Mutating a minibinder against a bacterial HMA domain-containing protein

The target is a bacterial HMA domain-containing protein.

Target sequence: MTEITLSVPEIHCRHCKMSIEWAASAVPGVTRAEVDIPSATVALAFEPPATLGQIVAAIEGEGYAVPAQG

Starting binder sequence: SMFEKVLDELLTLVIEAAGDPEEIKKAVRNVIKKNRLPKRQAIVLIKSAIDEVEDSDLPKETIKRIVKALEDVLEEVKAQ

Folding the sequences together gives this model.
């Protein structure tokens, strides 16, 4: 099982939280997806067949940029 | 977004069925089935619908009826 926290700076409201958690939860193998609005982060837990790339693509599909490290 | 589309569909059906808790529950189950939502996605969707109904300008008794039925289906999905 993999646990990762993503920074998603565009998170600022309840709708962002709901949309992102919903999108990540569509990916088979995701066991936890929790947005923290104050820190603009997504806490993820996942296992195969889920990959980080699939989860990021799902979040971007809802319209939220997921920046690379920087 | 797909989330907004699915949530809007659910809210429309739930509000139309607001007079009958069993029709509300049926509407939720049908949206889950139609969209092939996995358990975790369905849980997020139902919670989101509860939040939207609680924030609406619907009559207070209508809100209570809808929320109770949504909570019943939420527990049903969690138990699967």
């Amino acid at each position: 099982m993999t646990e990762i926290t993503l920074s998603v700076p565009e998170i600022h409201c309840r709708h962002c939280k709901m949309s992102i958690e919903w999108a990540a939860s569509a990916v088979p193998g995701v066991t936890r997806a929790e947005v923290d609005i104050p820190s603009a982060t997504v806490a993820l837990a996942f296992e195969p067949p889920a990959t980080l790339g699939q989860i990021v693509a799902a979040i971007e599909g809802e319209g939220y940029a997921v920046p690379a490290q920087g | 977004s797909m989330f907004e589309k699915v949530l809007d569909e659910l809210l429309t059906l739930v509000i139309e069925a607001a007079g009958d808790p069993e029709e509300i529950k049926k509407a939720v189950r049908n949206v889950i089935k139609k969209n092939r939502l996995p358990k975790r996605q369905a849980i997020v969707l139902i919670k989101s619908a509860i939040d939207e109904v609680e924030d609406s300008d619907l009559p207070k008794e209508t809100i209570k009826r809808i929320v109770k039925a949504l909570e019943d289906v939420l527990e049903e999905v969690k138990a699967q």

Every structure and binding outcome here is computed, not measured.

The first candidate makes four mutations in the binder: L37Y, P38N, R40Q and D51N. It is predicted to engage the target far less strongly than the starting design, our initial template. In the template, binder R40 on helix 3 lies against target T31 and hydrogen-bonds to its backbone, while loop residues L37 and P38 and helix 3 residue D51 only graze the target. The candidate has no reliable bound structure, so the damage cannot be traced to any one mutation.

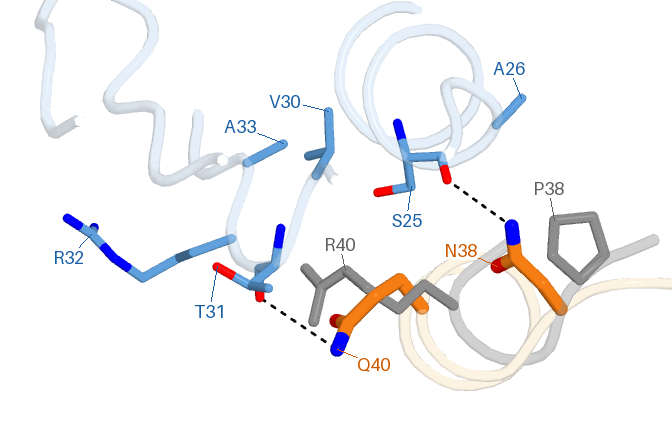
R40Q and P38N near target S25, A26, V30 and T31, with old side chains in gray, new ones in orange and target residues in blue. Throughout, dashed lines are the polar contacts of just the one model drawn; a bond that most other predictions lack is treated as absent in the text.

If the binder undergoes R40N alone, its complex is expected to form less readily. Asparagine is much shorter than arginine and only brushes target S25, V30 and T31, without the hydrogen bond. Binder S1 also loses its packing against target E62, as does binder V6 against target W22, suggesting that the effect spreads across the interface. The template stays.

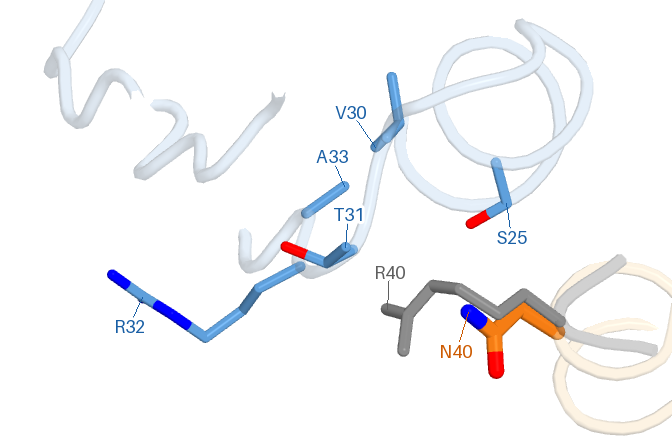
R40N beside target S25, V30 and T31.

E4S seems to enhance predicted affinity. On binder helix 1, the glutamate both presses against target H15 and hydrogen-bonds to it, whereas serine keeps just the hydrogen bond. A small hydroxyl side chain may satisfy the histidine without the cost of holding a long, charged one in place. This candidate becomes the template.

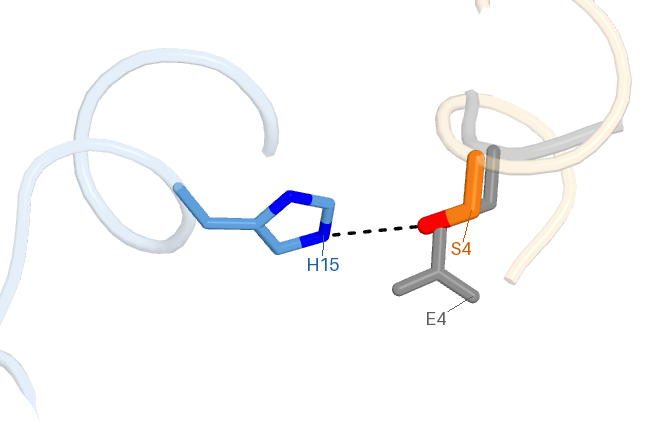
E4S next to target H15.

The computed verdict on R40S is greatly reduced binding. In the current template, the arginine hydrogen-bonds to the backbone of target V30 and T31, where a loop meets a strand. Serine bonds to the backbone of target S25 instead, and binder Q41 gains a backbone hydrogen bond to target W22. These apparently cannot make up for the lost reach, and R40 stays.

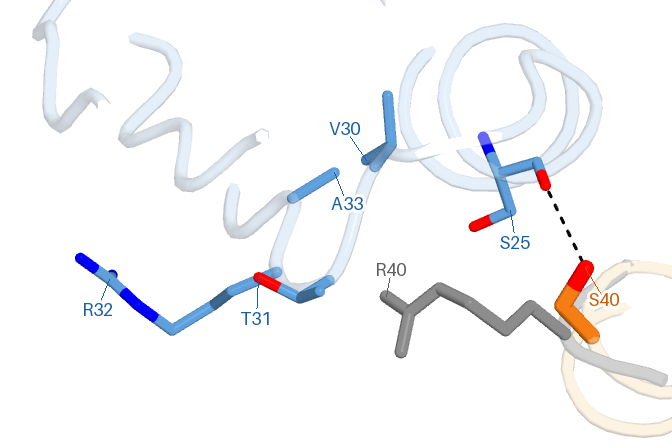
R40S with target S25, V30 and T31.

The S48R variant is predicted to engage the target far less strongly than the template. Binder S48, on helix 3, sits against M18 on a target helix. With arginine there, no dependable binding arrangement emerges. A plausible reading is that a large, charged side chain does not fit so close to the nonpolar methionine.

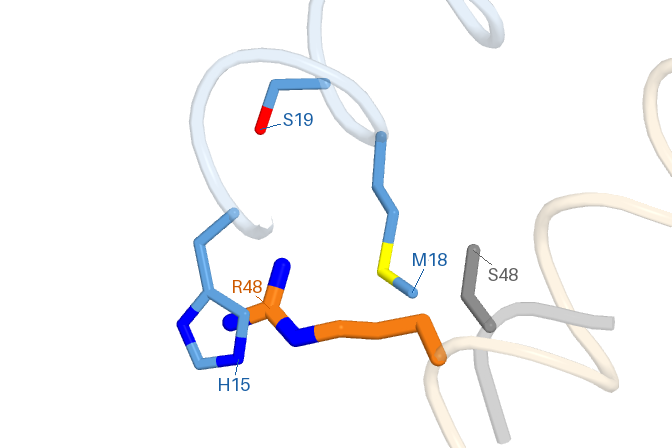
S48R facing target H15, M18 and S19.

With Q41I, the complex is expected to form much less readily. The glutamine, on binder helix 3, rests on target W22, S25 and A26 and hydrogen-bonds to the W22 backbone. The variant cannot be placed on the target with confidence. Isoleucine gives up that bond and branches close to the main chain, a shape that may sit poorly against this helix.

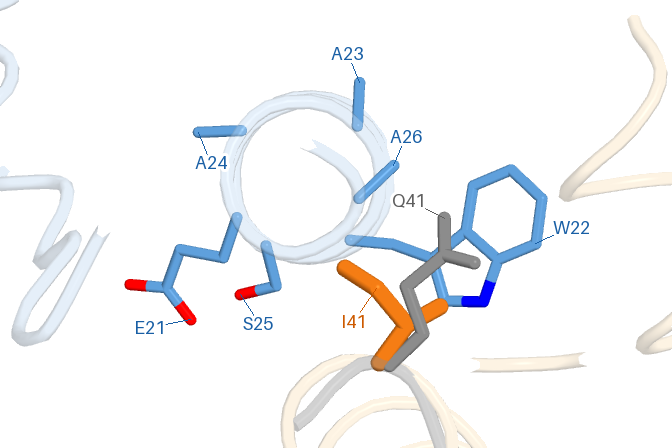
Q41I, laid onto the template's pose, near target W22, S25 and A26.

S48P seems to diminish predicted affinity sharply. Proline still touches target M18, as serine does, but binder Q41 loses its packing against target S25 and gains a backbone hydrogen bond to target W22. Proline lacks the amide hydrogen needed in the middle of a helix, so it may distort helix 3. The template keeps S48.

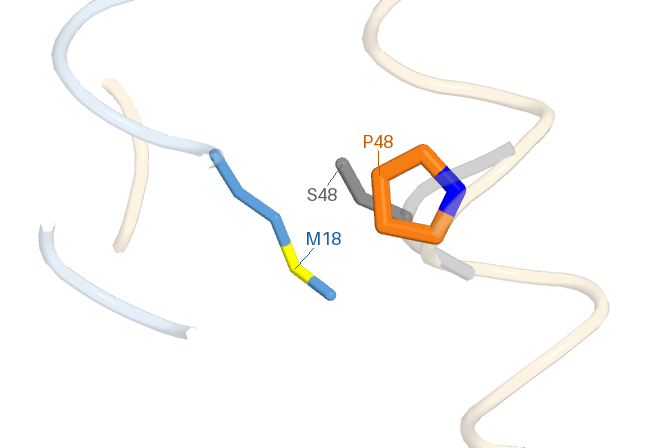
S48P against target M18.

For D55V, the modelled verdict is reduced binding. The aspartate on binder helix 3 forms a salt bridge with target R14, while valine makes no lasting contact with the target. Losing that charge pair is the likely cost, and D55 is retained.

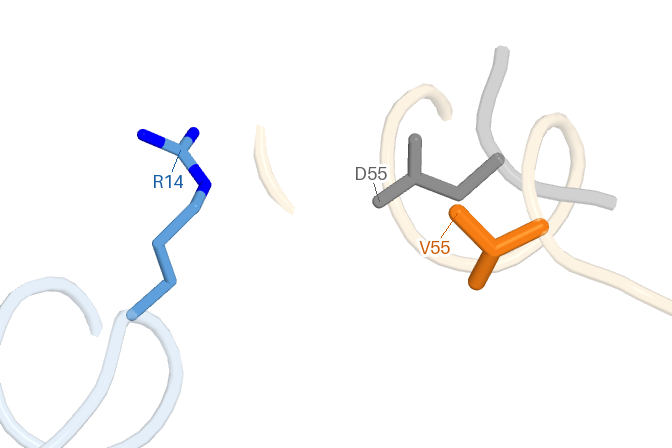
D55V near target R14.

The candidate combining S1N, F3K, P38M and D55E is predicted to engage the target far less strongly than the template. Before the change, binder S1 hydrogen-bonds to target E62, P38 skims target S25 and A26, and D55 pairs with target R14. Binder F3, on helix 1, nestles among target H15, M18, S19 and W22, with a backbone hydrogen bond to target E62. Afterward there is no trustworthy bound structure. Placing a charged lysine in the phenylalanine's largely nonpolar site is a natural suspect, but this candidate does not isolate it.

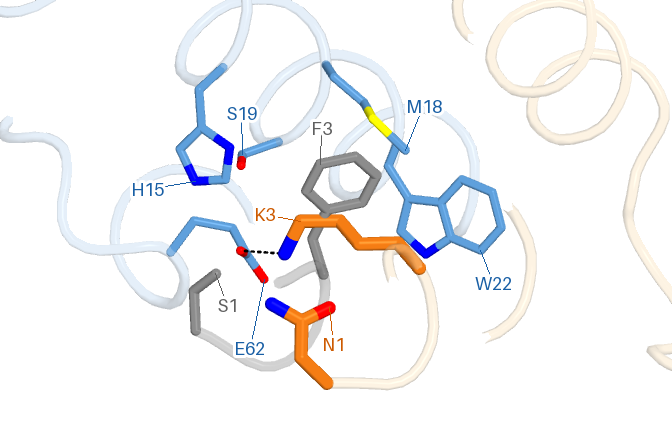
F3K and S1N among target H15, M18, S19, W22 and E62.

If the binder undergoes D51A, its complex is expected to form more readily. Both aspartate and alanine at this helix 3 position only graze target R14, so the contacts do not explain the gain. Alanine favors helices much more than aspartate does and may steady this one. The template now carries E4S and D51A.

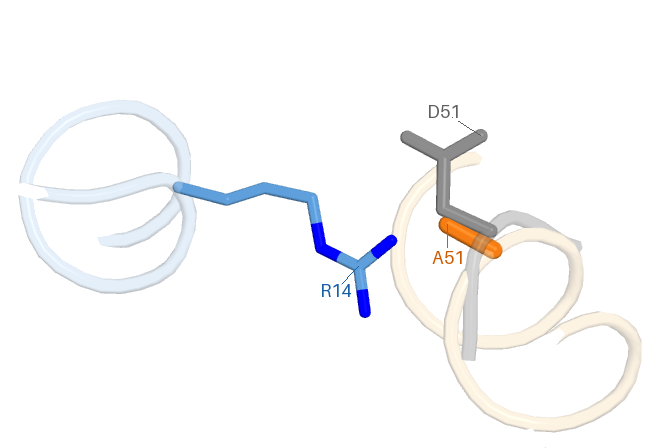
D51A beside target R14.

F3W appears to diminish predicted affinity greatly. Phenylalanine fits among target H15, M18, S19 and W22, but the tryptophan variant finds no convincing placement. Since both side chains are aromatic, the site probably selects for size and shape, with too little room for a fused double ring. F3 stays.

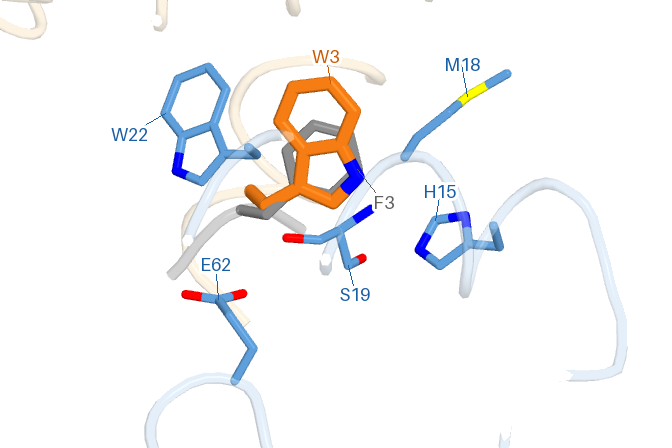
F3W with target H15, M18, S19 and W22.

The computed verdict on L45F is reduced binding. Leucine on binder helix 3 only just reaches target W22, whereas phenylalanine packs against it, and binder L37 now does too. The added contacts do not account for the loss, though the larger ring might strain its surroundings. More contact need not make a better design, and L45 is kept.

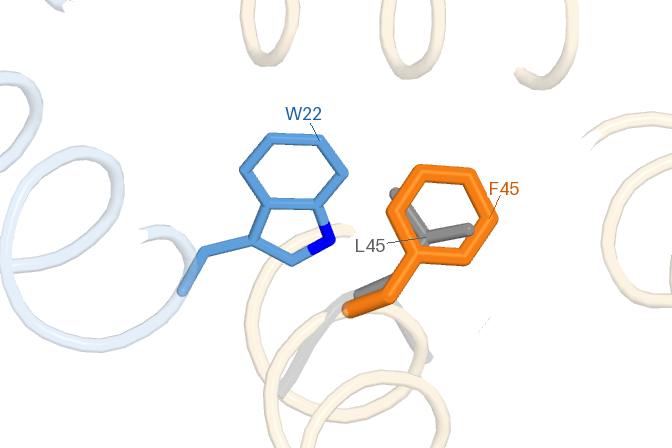
L45F next to target W22.

The R40K variant is predicted to engage the target far less strongly than the template. Lysine keeps the positive charge and the hydrogen bond to the backbone of target V30, but neither bonds to nor rests on target T31. Packing is also lost between binder V6 and target W22, and between binder V44 and target E21. In this template, charge alone seems unable to replace arginine's broad hydrogen-bonding tip.

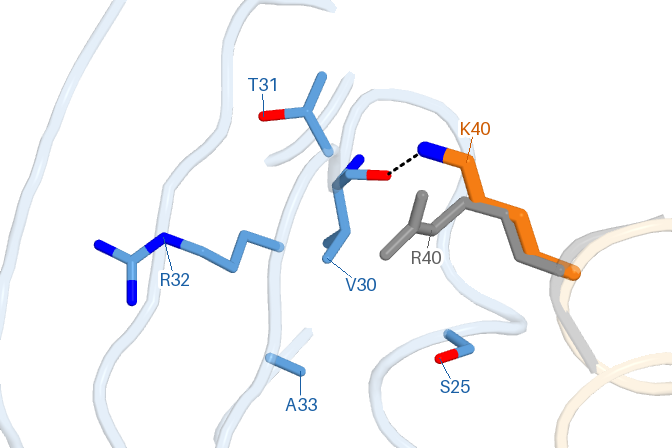
R40K near target S25, V30 and T31.

With S4M, D8E, V44I and A51E together, the complex is expected to form much less readily. On helix 1, binder M4 trades the hydrogen bond to target H15 for packing, and position 8 stays out of contact. On helix 3, I44 lies against target E21 and W22 as valine does, and E51 reaches target M18. Binder E52 gains a hydrogen bond to target H15, but F3 loses its packing on that histidine, V6 its packing on target W22, and R40 its bond to target T31. New contacts seem to come at the expense of established ones, with no single mutation clearly responsible.

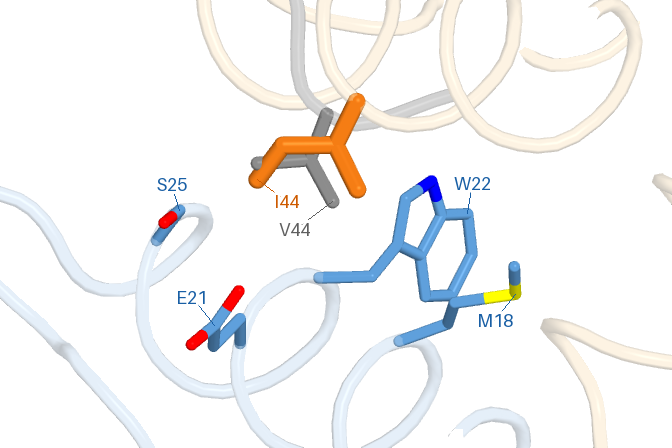
V44I among target M18, E21, W22 and S25.

The combination of F3P, S4R, V44N and E52D seems to diminish predicted affinity severely. It removes the binder's aromatic ring at position 3, replaces the serine bonded to target H15, and puts a polar group where valine meets target E21 and W22. It also shortens binder E52, which forms a salt bridge with target R14 in the template. Any of these could matter, and without a reliable bound structure their effects cannot be separated.

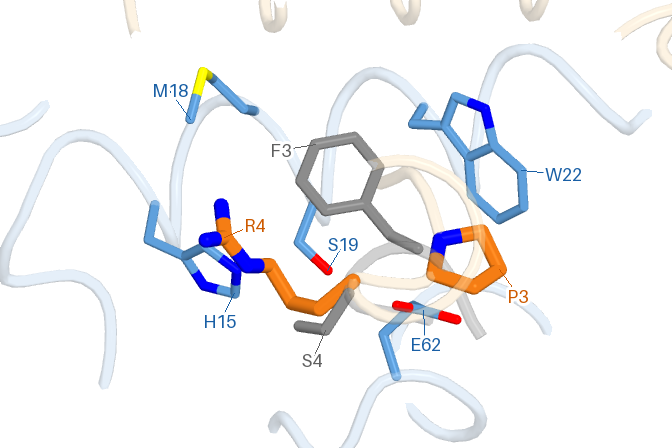
F3P and S4R, laid onto the template's pose, near target H15, M18, W22 and E62.

For V14I, L37M, R40K and Q41P together, the modelled verdict is improved binding. Binder position 14, on helix 1, makes no lasting target contact before or after. In the loop, M37 settles against target W22, which leucine only brushes, while binder V6 loses its packing there. P41 gives up glutamine's hydrogen bond but still covers target W22, S25 and A26. K40 only grazes target S25, V30 and T31, without arginine's hydrogen bonds.

Nonpolar packing around target W22 may compensate for the lost bonds, and proline is generally easier to accommodate near the start of a helix, as here, than in the middle. No mutation can take the credit alone. Still, R40K is costly by itself and tolerated in this company, which shows how much context matters. All four mutations enter the template.

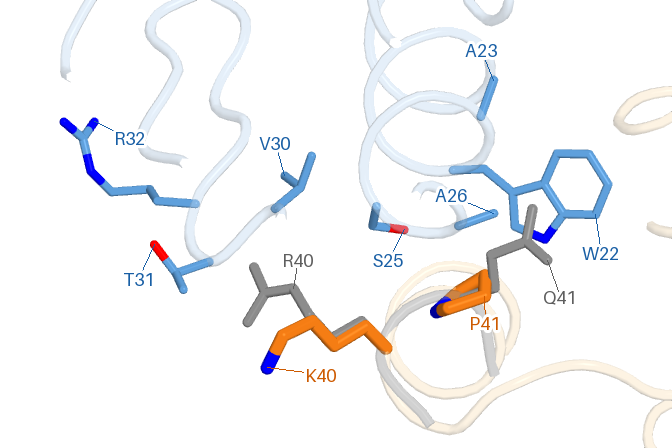
Q41P and R40K beside target W22, S25, A26, V30 and T31.

The E23K variant is predicted to engage the target about as strongly as the template. Neither side chain at this site on binder helix 2 makes a persistent target contact, which probably explains why reversing the charge matters so little. The mutation is not carried forward.

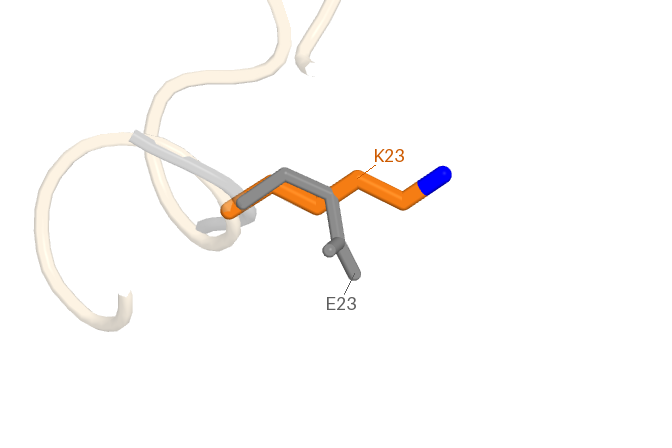
E23K, with no target residue close enough to be drawn.

If the binder undergoes M2R, its complex is expected to form much less readily. At the start of helix 1, arginine keeps both methionine's packing against target W22 and its backbone hydrogen bond to target E62, so the contacts leave the loss unexplained. One possibility is that partly burying a charge costs more than burying methionine. M2 stays.

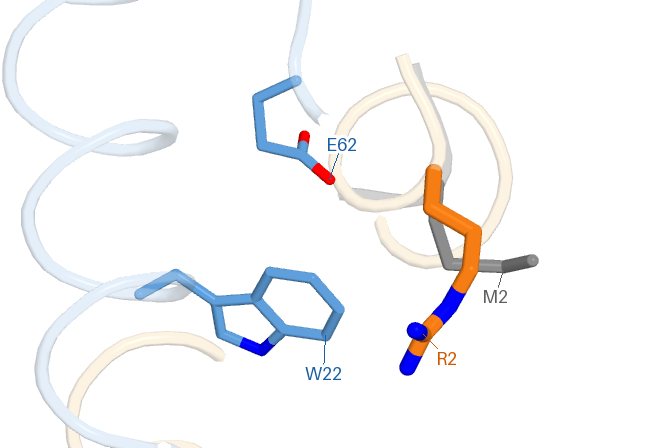
M2R with target W22 and E62.

The best design overall carries E4S, V14I, L37M, R40K, Q41P and D51A. Its interface is modelled with confidence, and it is predicted to bind far better than the starting design.

Final binder sequence: SMFSKVLDELLTLIIEAAGDPEEIKKAVRNVIKKNRMPKKPAIVLIKSAIAEVEDSDLPKETIKRIVKALEDVLEEVKAQ

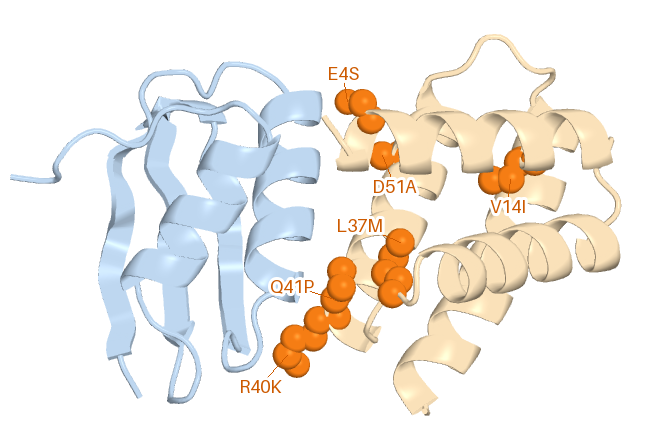
The whole final complex, with the target in pale blue, the binder in pale orange and side chains that differ from the start as orange spheres.

Against this target, the predictions favor a binder that fits closely around target M18 and W22. That means phenylalanine at binder position 3, with nonpolar M2, M37, P41 and V44 gathered around the target tryptophan, and a small serine at 48 against the target methionine. Polar contacts frame this core: binder S1 meets target E62, a short S4 meets target H15, and acidic E52 and D55 pair with target R14. Alanine is preferred to aspartate at binder position 51. Position 40 favors arginine reaching the target backbone, with lysine succeeding only alongside I14, M37 and P41.

The predictions disfavor larger rings at binder positions 3 and 45, arginine at 2 or 48, proline at 48, isoleucine at 41 and loss of the acid at 55. They reward side chains that suit the space and their neighbors more than those that simply add contact.